Editing a nanobody against a BRCT domain-containing protein

The target is a BRCT domain-containing protein from Gammaproteobacteria: MSVLTFLYRDVTGVETTRSLVTWRESSRYIQGCSPTESLPKTYRKDRILQFFEGVHLLLGADAPPTPEPAPKAMPDMRPQILFTGFKSADKDRLESVATEHGFRVMKTVGKSLSILCIGGNAGPTKVESAQGYGAFILTEEQFSHLVKTGEVPC

The starting nanobody, numbered sequentially rather than by an antibody scheme, is: EVQLVESGGGVVQPGRSLRLSCAASGFSLRIFGAHWVRQAPGKGLEWIGYIYHNGRTDYNPSLKSLVTISRDDSTNTLYLQMNSLRAEDTAIYYCAKDEFAYTPYRGGDGIDYWGKGTLVTVSS

All structures and binding effects here are computed predictions, not measurements.

Carrying H53V, the binder is predicted to be severely impaired in binding relative to the starting design. Its His53, in CDR2, hydrogen bonds to the backbone of target Met77 and rests against target Pro79, whereas the valine variant cannot be placed reliably on the target. Valine has neither a ring nor a polar side chain, so it probably gives up both interactions. The starting sequence remains the working design.

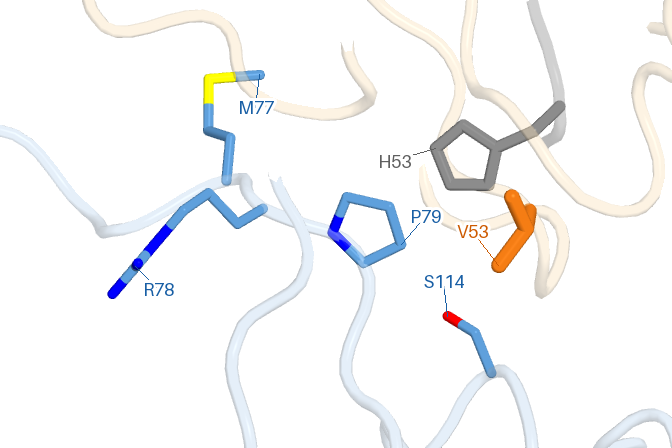
H53V is shown with the old side chain in gray, the new one in orange, and target Met77, Arg78, Pro79 and Ser114 in blue. Each close-up shows one of several predicted models, with close polar atoms joined by dashes; the text goes by what most predictions agree on, which may be fewer bonds.

Once R106L is in the sequence, affinity is expected to be about the same. Arg106, in the binder's CDR3, only grazes target Pro40, Lys41 and Thr42, and leucine keeps just a faint contact with Pro40. The salt bridge from binder Asp109 to target Lys41 also disappears, apparently at little cost. The edit is not kept.

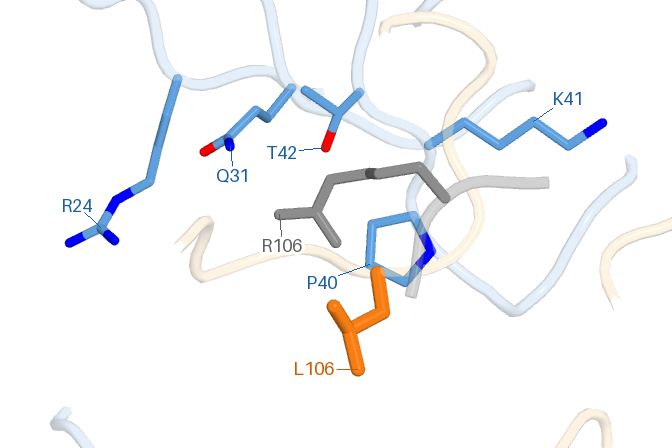
R106L is shown with target Arg24, Gln31, Pro40, Lys41 and Thr42.

For the I31W variant, predicted affinity declines sharply. Ile31, in the binder's CDR1, nestles against a hydrophobic cluster of target Phe103, Ile115 and Phe136. With tryptophan there, no dependable complex emerges. Tryptophan is hydrophobic too, so the likely trouble is fitting its large, rigid rings into a space suited to isoleucine. Ile31 stays.

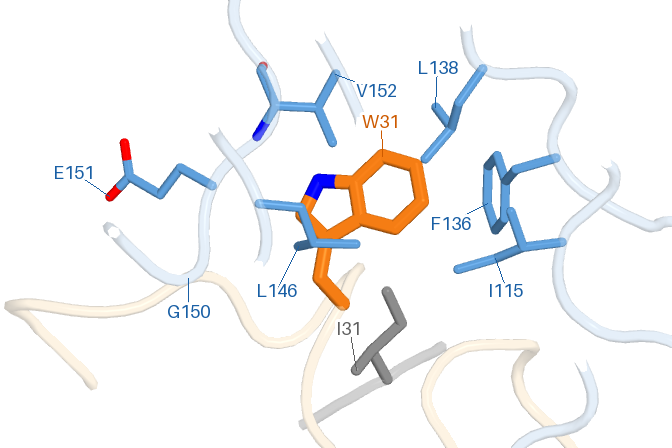
I31W is shown among target residues including Ile115, Phe136, Leu146 and Val152.

Carrying T103R and Y105A, the binder forms a modelled interaction that roughly matches that of the working design. In its CDR3, Thr103 brushes target Gln31 and Thr42, and Tyr105 brushes target Pro40 and Lys41. Neither replacement holds a lasting contact. The binder shifts, its Phe100 leaves target Tyr29, and its Asp109 loses salt bridges to target Arg18 and Lys41. Shedding all this with so little effect suggests that the target's N-terminal region contributes little. Neither edit is carried forward.

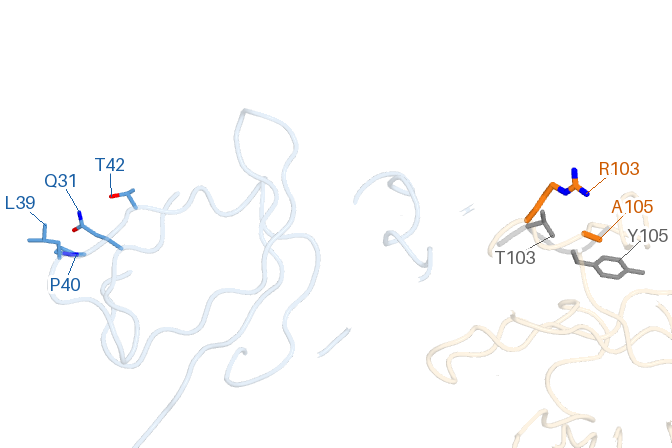
T103R and Y105A are shown with target Gln31, Leu39, Pro40 and Thr42.

Relative to the working design, I31Q with Y105R is predicted to make a far poorer binder. The variant has no trustworthy bound position, and it is dropped. Binder Tyr105 only skims the target, while Ile31 sits against the hydrophobic cluster, where a polar amide would probably be poorly satisfied. That makes I31Q the likelier cause, although this variant does not separate the two edits.

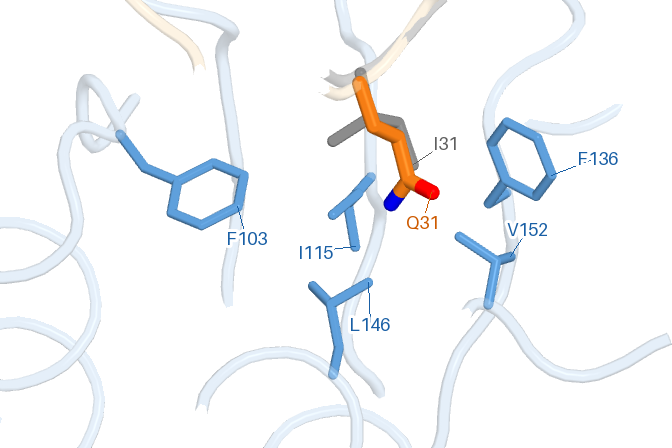
I31Q, with the variant laid onto the earlier design's pose, is shown with target Phe103, Ile115, Phe136, Leu146 and Val152.

The computed result for R106Q is essentially unaltered binding. The arginine's glancing contacts with target Pro40, Lys41 and Thr42 go, and glutamine makes no persistent ones of its own. The positive charge at this CDR3 position seems dispensable, and the working design stays as it is.

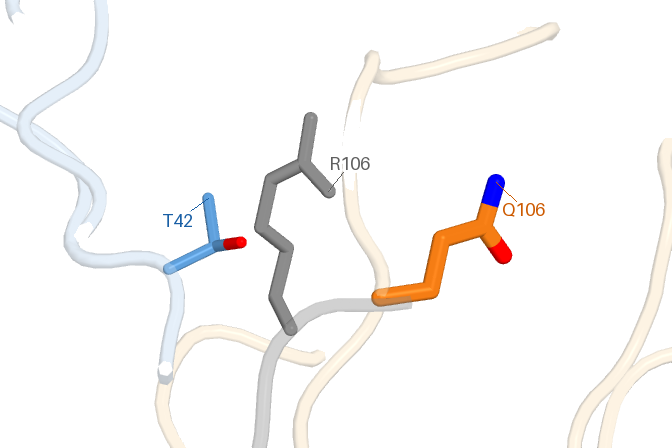
R106Q, with the old binder laid onto the new pose, is shown with target Thr42.

Carrying R106Y, the binder is predicted to be about unchanged in binding. Where arginine hardly reaches the target, tyrosine leans on target Leu39 and forms a backbone-to-backbone hydrogen bond with target Lys41. In the binder's framework, Gln39 gains packing and a hydrogen bond with target Thr12, and Leu45 meets target Asp10. Adding contacts in this region thus seems to matter as little as removing them, and the edit is not kept.

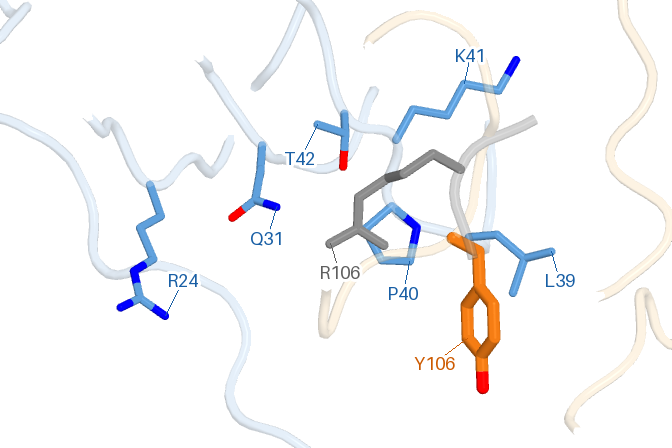
R106Y is shown with target residues including Leu39, Pro40, Lys41 and Thr42.

Once E99R is in the sequence, predicted affinity is higher. Glu99, in the binder's CDR3, forms salt bridges with target Arg28 and Arg44 and a hydrogen bond with target Tyr29. Arginine gives these up and only lightly touches target His101. The pose shifts, binder Phe100 leaves target Tyr29, and binder Asp109 loses its salt bridges to target Arg18 and Lys41.

These losses do not explain the gain. One possibility is that reversing the charge discourages contact with the basic patch in the target's N-terminal region and lets the binder settle better on the rest of the site. E99R joins the working design.

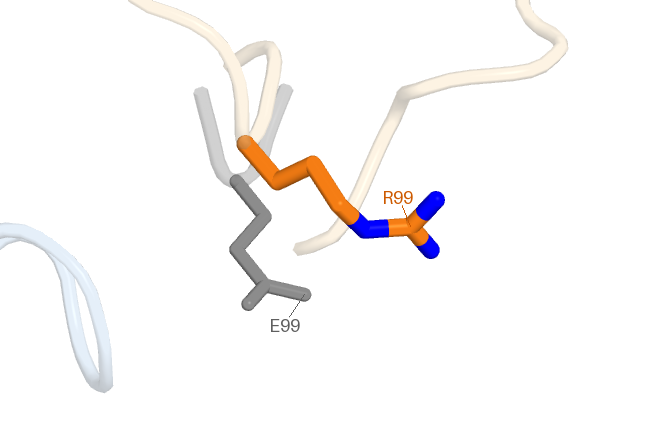
E99R is shown with the old binder laid onto the new pose and no target residue close enough to draw.

For the I31R variant, computed affinity falls far below that of the new working design. Isoleucine's fit against target Phe103, Ile115 and Phe136 gives way to a complex that cannot be modelled with confidence. Burying a charge among those side chains would be costly. Together with the tryptophan result, this suggests that the position needs something both compact and nonpolar, and Ile31 is retained.

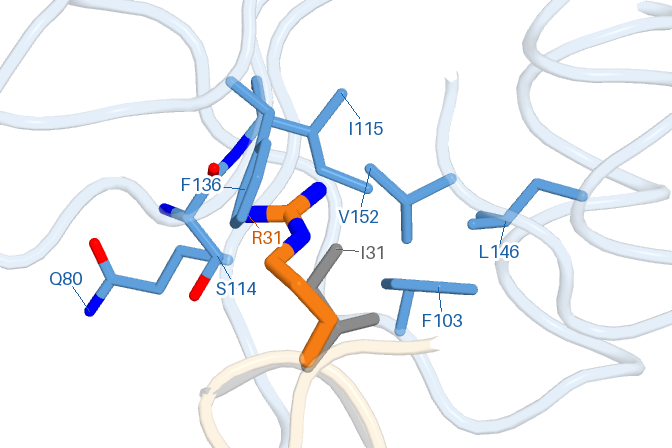
I31R, with the variant laid onto the earlier design's pose, is shown with target residues including Phe103, Ile115, Phe136 and Leu146.

Carrying H53L and Y102M, the binder forms a predicted interaction far weaker than that of the working design. Binder His53 hydrogen bonds to the backbone of target Met77 and now lies against target Arg78 and Pro79, while Tyr102 in CDR3 rests on target Met77, Arg78 and Gly102. The variant finds no convincing placement. Both edits swap a ring for a flexible nonpolar side chain beside the same target loop, so either or both could be responsible. Neither is kept.

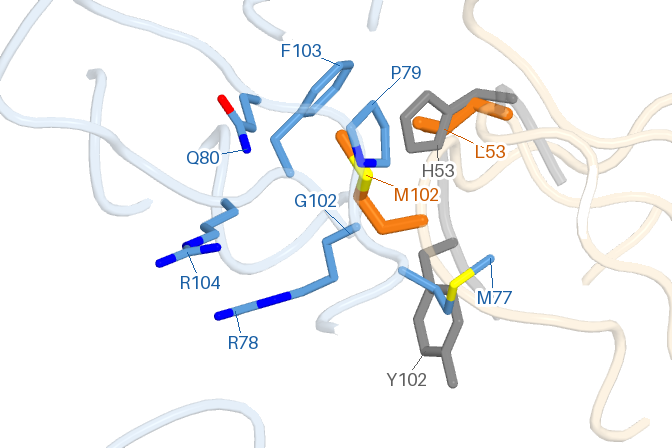
H53L and Y102M, with the variant laid onto the earlier design's pose, are shown with target residues including Met77, Arg78, Pro79 and Gly102.

Relative to the working design, N54W is expected to make a much poorer binder. Asn54, in the binder's CDR2, makes only slight contact with target Met77, yet with tryptophan the bound arrangement becomes uncertain. The bulky side chain may crowd the target loop or distort the turn that presents binder His53. A light contact does not guarantee room for a large residue, and Asn54 stays.

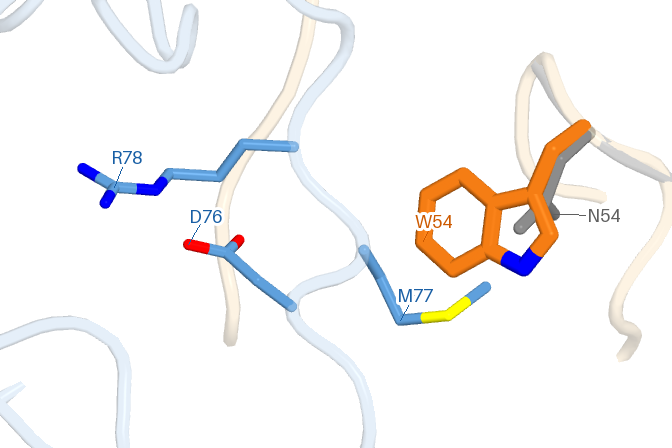
N54W, with the variant laid onto the earlier design's pose, is shown with target Asp76, Met77 and Arg78.

The computed result for G110T is tighter binding to the target. Neither glycine nor threonine at this CDR3 position keeps a consistent contact with the target, so direct interactions do not account for it. The pose does shift, and since threonine allows fewer backbone conformations than glycine, it may favor a more useful loop shape. G110T is carried forward alongside E99R.

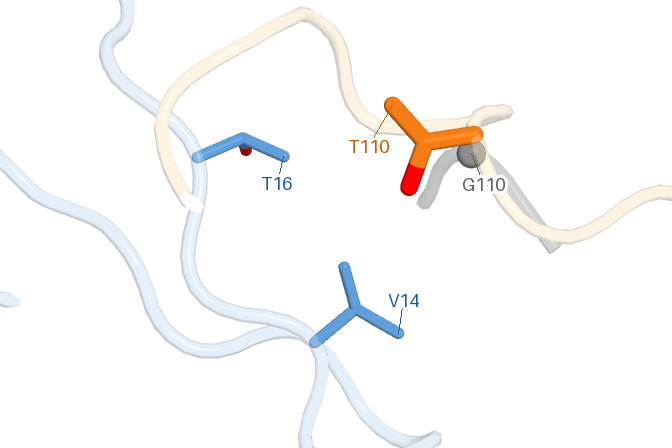
G110T, with the old binder laid onto the new pose, is shown with target Val14 and Thr16.

Carrying G26H and G107T, the binder is improved in predicted binding over the working design. In its CDR1, His26 keeps the backbone-to-backbone hydrogen bond that glycine makes with target Val152. In CDR3, position 107 has no stable target contact before or after. The pose moves again, with no new contact to explain the gain. Replacing glycines may stiffen the loops, but neither edit can be credited alone. Both enter the working design.

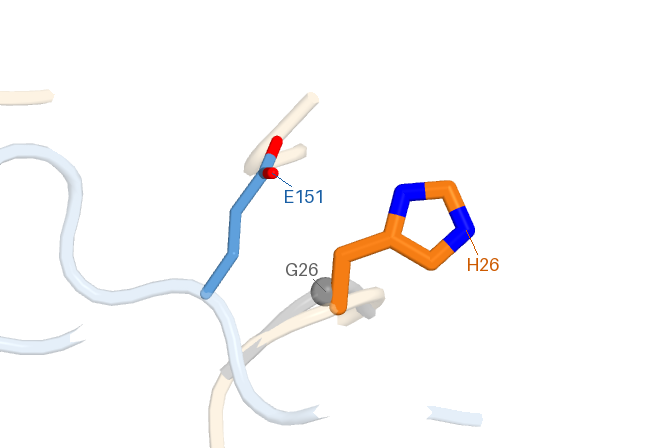
G26H, with the old binder laid onto the new pose, is shown with target Glu151.

Once H53W is in the sequence, affinity is predicted to be lower. Like histidine, tryptophan has a ring NH, and it preserves the hydrogen bond to the backbone of target Met77. It also keeps the packing on target Arg78 and Pro79 and adds some on Met77, while the binder shifts. The preserved bond may be why the loss is milder than with valine, although the surrounding design differs, and the larger ring may force a less favorable seating. His53 stays.

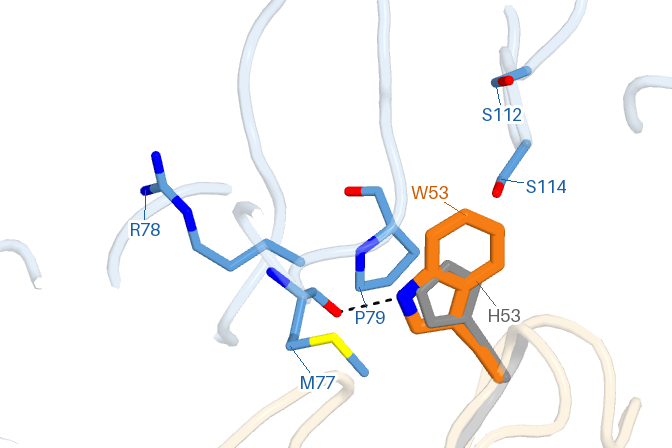
H53W, with the old binder laid onto the new pose, is shown with target Met77, Arg78, Pro79, Ser112 and Ser114.

For the variant with Y52N and H53Y, modelled affinity declines steeply. In the working design, binder Tyr52 lies against target Met77, and His53 holds the same target loop. The variant yields no reliable binding geometry. Asparagine offers methionine much less surface, and tyrosine puts its hydrogen bond donor farther out than histidine does. Either change could hurt, and both are discarded.

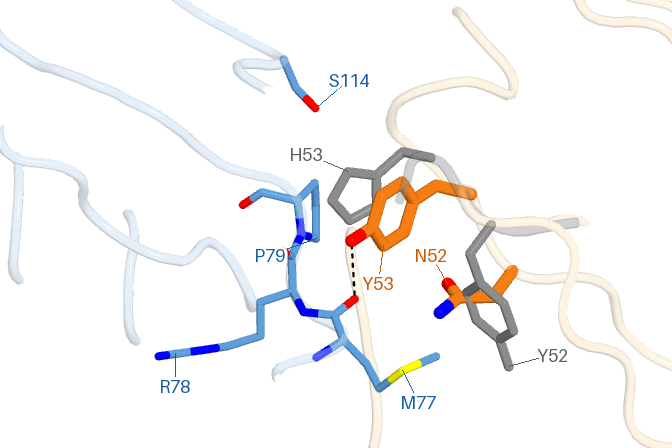
Y52N and H53Y are shown with target Met77, Arg78, Pro79 and Ser114.

Relative to the working design, S28W is predicted to make a far poorer binder. Ser28, in the binder's CDR1, sits against target Phe136. Tryptophan keeps that contact and reaches target Val152 and Pro153, while the pose shifts and binder Val2 meets target Glu151. The added contacts do not explain the loss, but the large ring may wedge CDR1 away from its preferred fit. The edit is dropped.

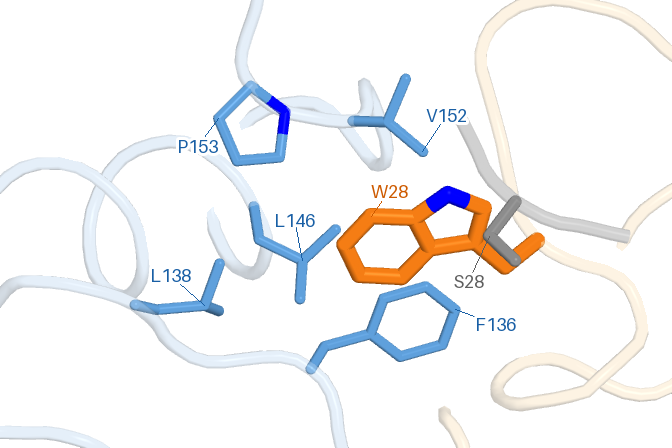
S28W is shown with target Phe136, Leu138, Leu146, Val152 and Pro153.

The best design overall carries G26H, E99R, G107T and G110T. It is predicted to bind far better than the start, with moderate confidence in the modelled interface. Its sequence is: EVQLVESGGGVVQPGRSLRLSCAASHFSLRIFGAHWVRQAPGKGLEWIGYIYHNGRTDYNPSLKSLVTISRDDSTNTLYLQMNSLRAEDTAIYYCAKDRFAYTPYRTGDTIDYWGKGTLVTVSS

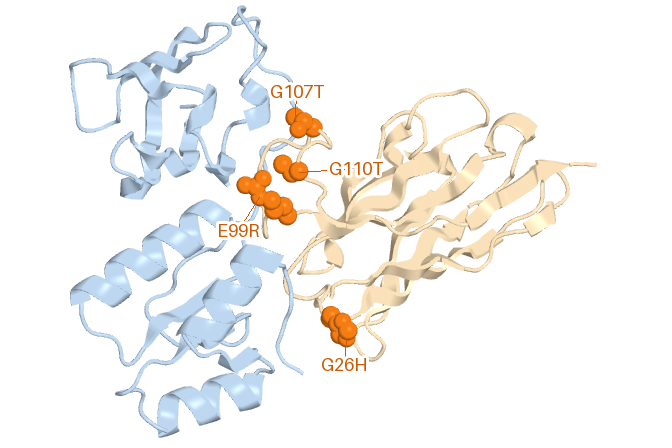
The whole final complex is shown with the target in pale blue, the binder in pale orange, and the side chains that differ from the start as orange spheres.

For this target, the predictions favor a binder that covers the hydrophobic cluster and holds the loop from target Met77 to Pro79. At the cluster, they favor a compact nonpolar side chain, binder Ile31, against target Phe103, Ile115 and Phe136, with a small residue such as Ser28 alongside. Binder Phe32 covers target Leu146 and Gly150, and binder Arg30 lies on target Phe136 while hydrogen bonding to the backbone of Gly134. Binder Glu1 and His26 use their backbones to bond to target Glu151 and Val152. The roles of Glu1, Arg30 and Phe32 rest on modelled contacts alone.

At the Met77 loop, the preferred residue for binder position 53 is histidine, a modest ring that can donate a hydrogen bond to the target backbone. The binder's aromatic Tyr52 and Tyr102 and its Arg56 also lie against that loop. Nearby, binder Phe100 rests on target His101, and the small binder Ala101 bonds to that histidine's backbone while fitting against target Pro79, Gly102 and Phe103.

The predictions argue against tryptophan at binder positions 28, 31, 53 and 54, against a charged or probably any polar side chain at 31, and against losing the hydrogen bond at 53. Extra contacts with the target's N-terminal region bring no evident benefit. The predicted gains come from leaving the core contacts intact, swapping glutamate for arginine at 99, and replacing loop glycines at positions where the new side chains need not touch the target.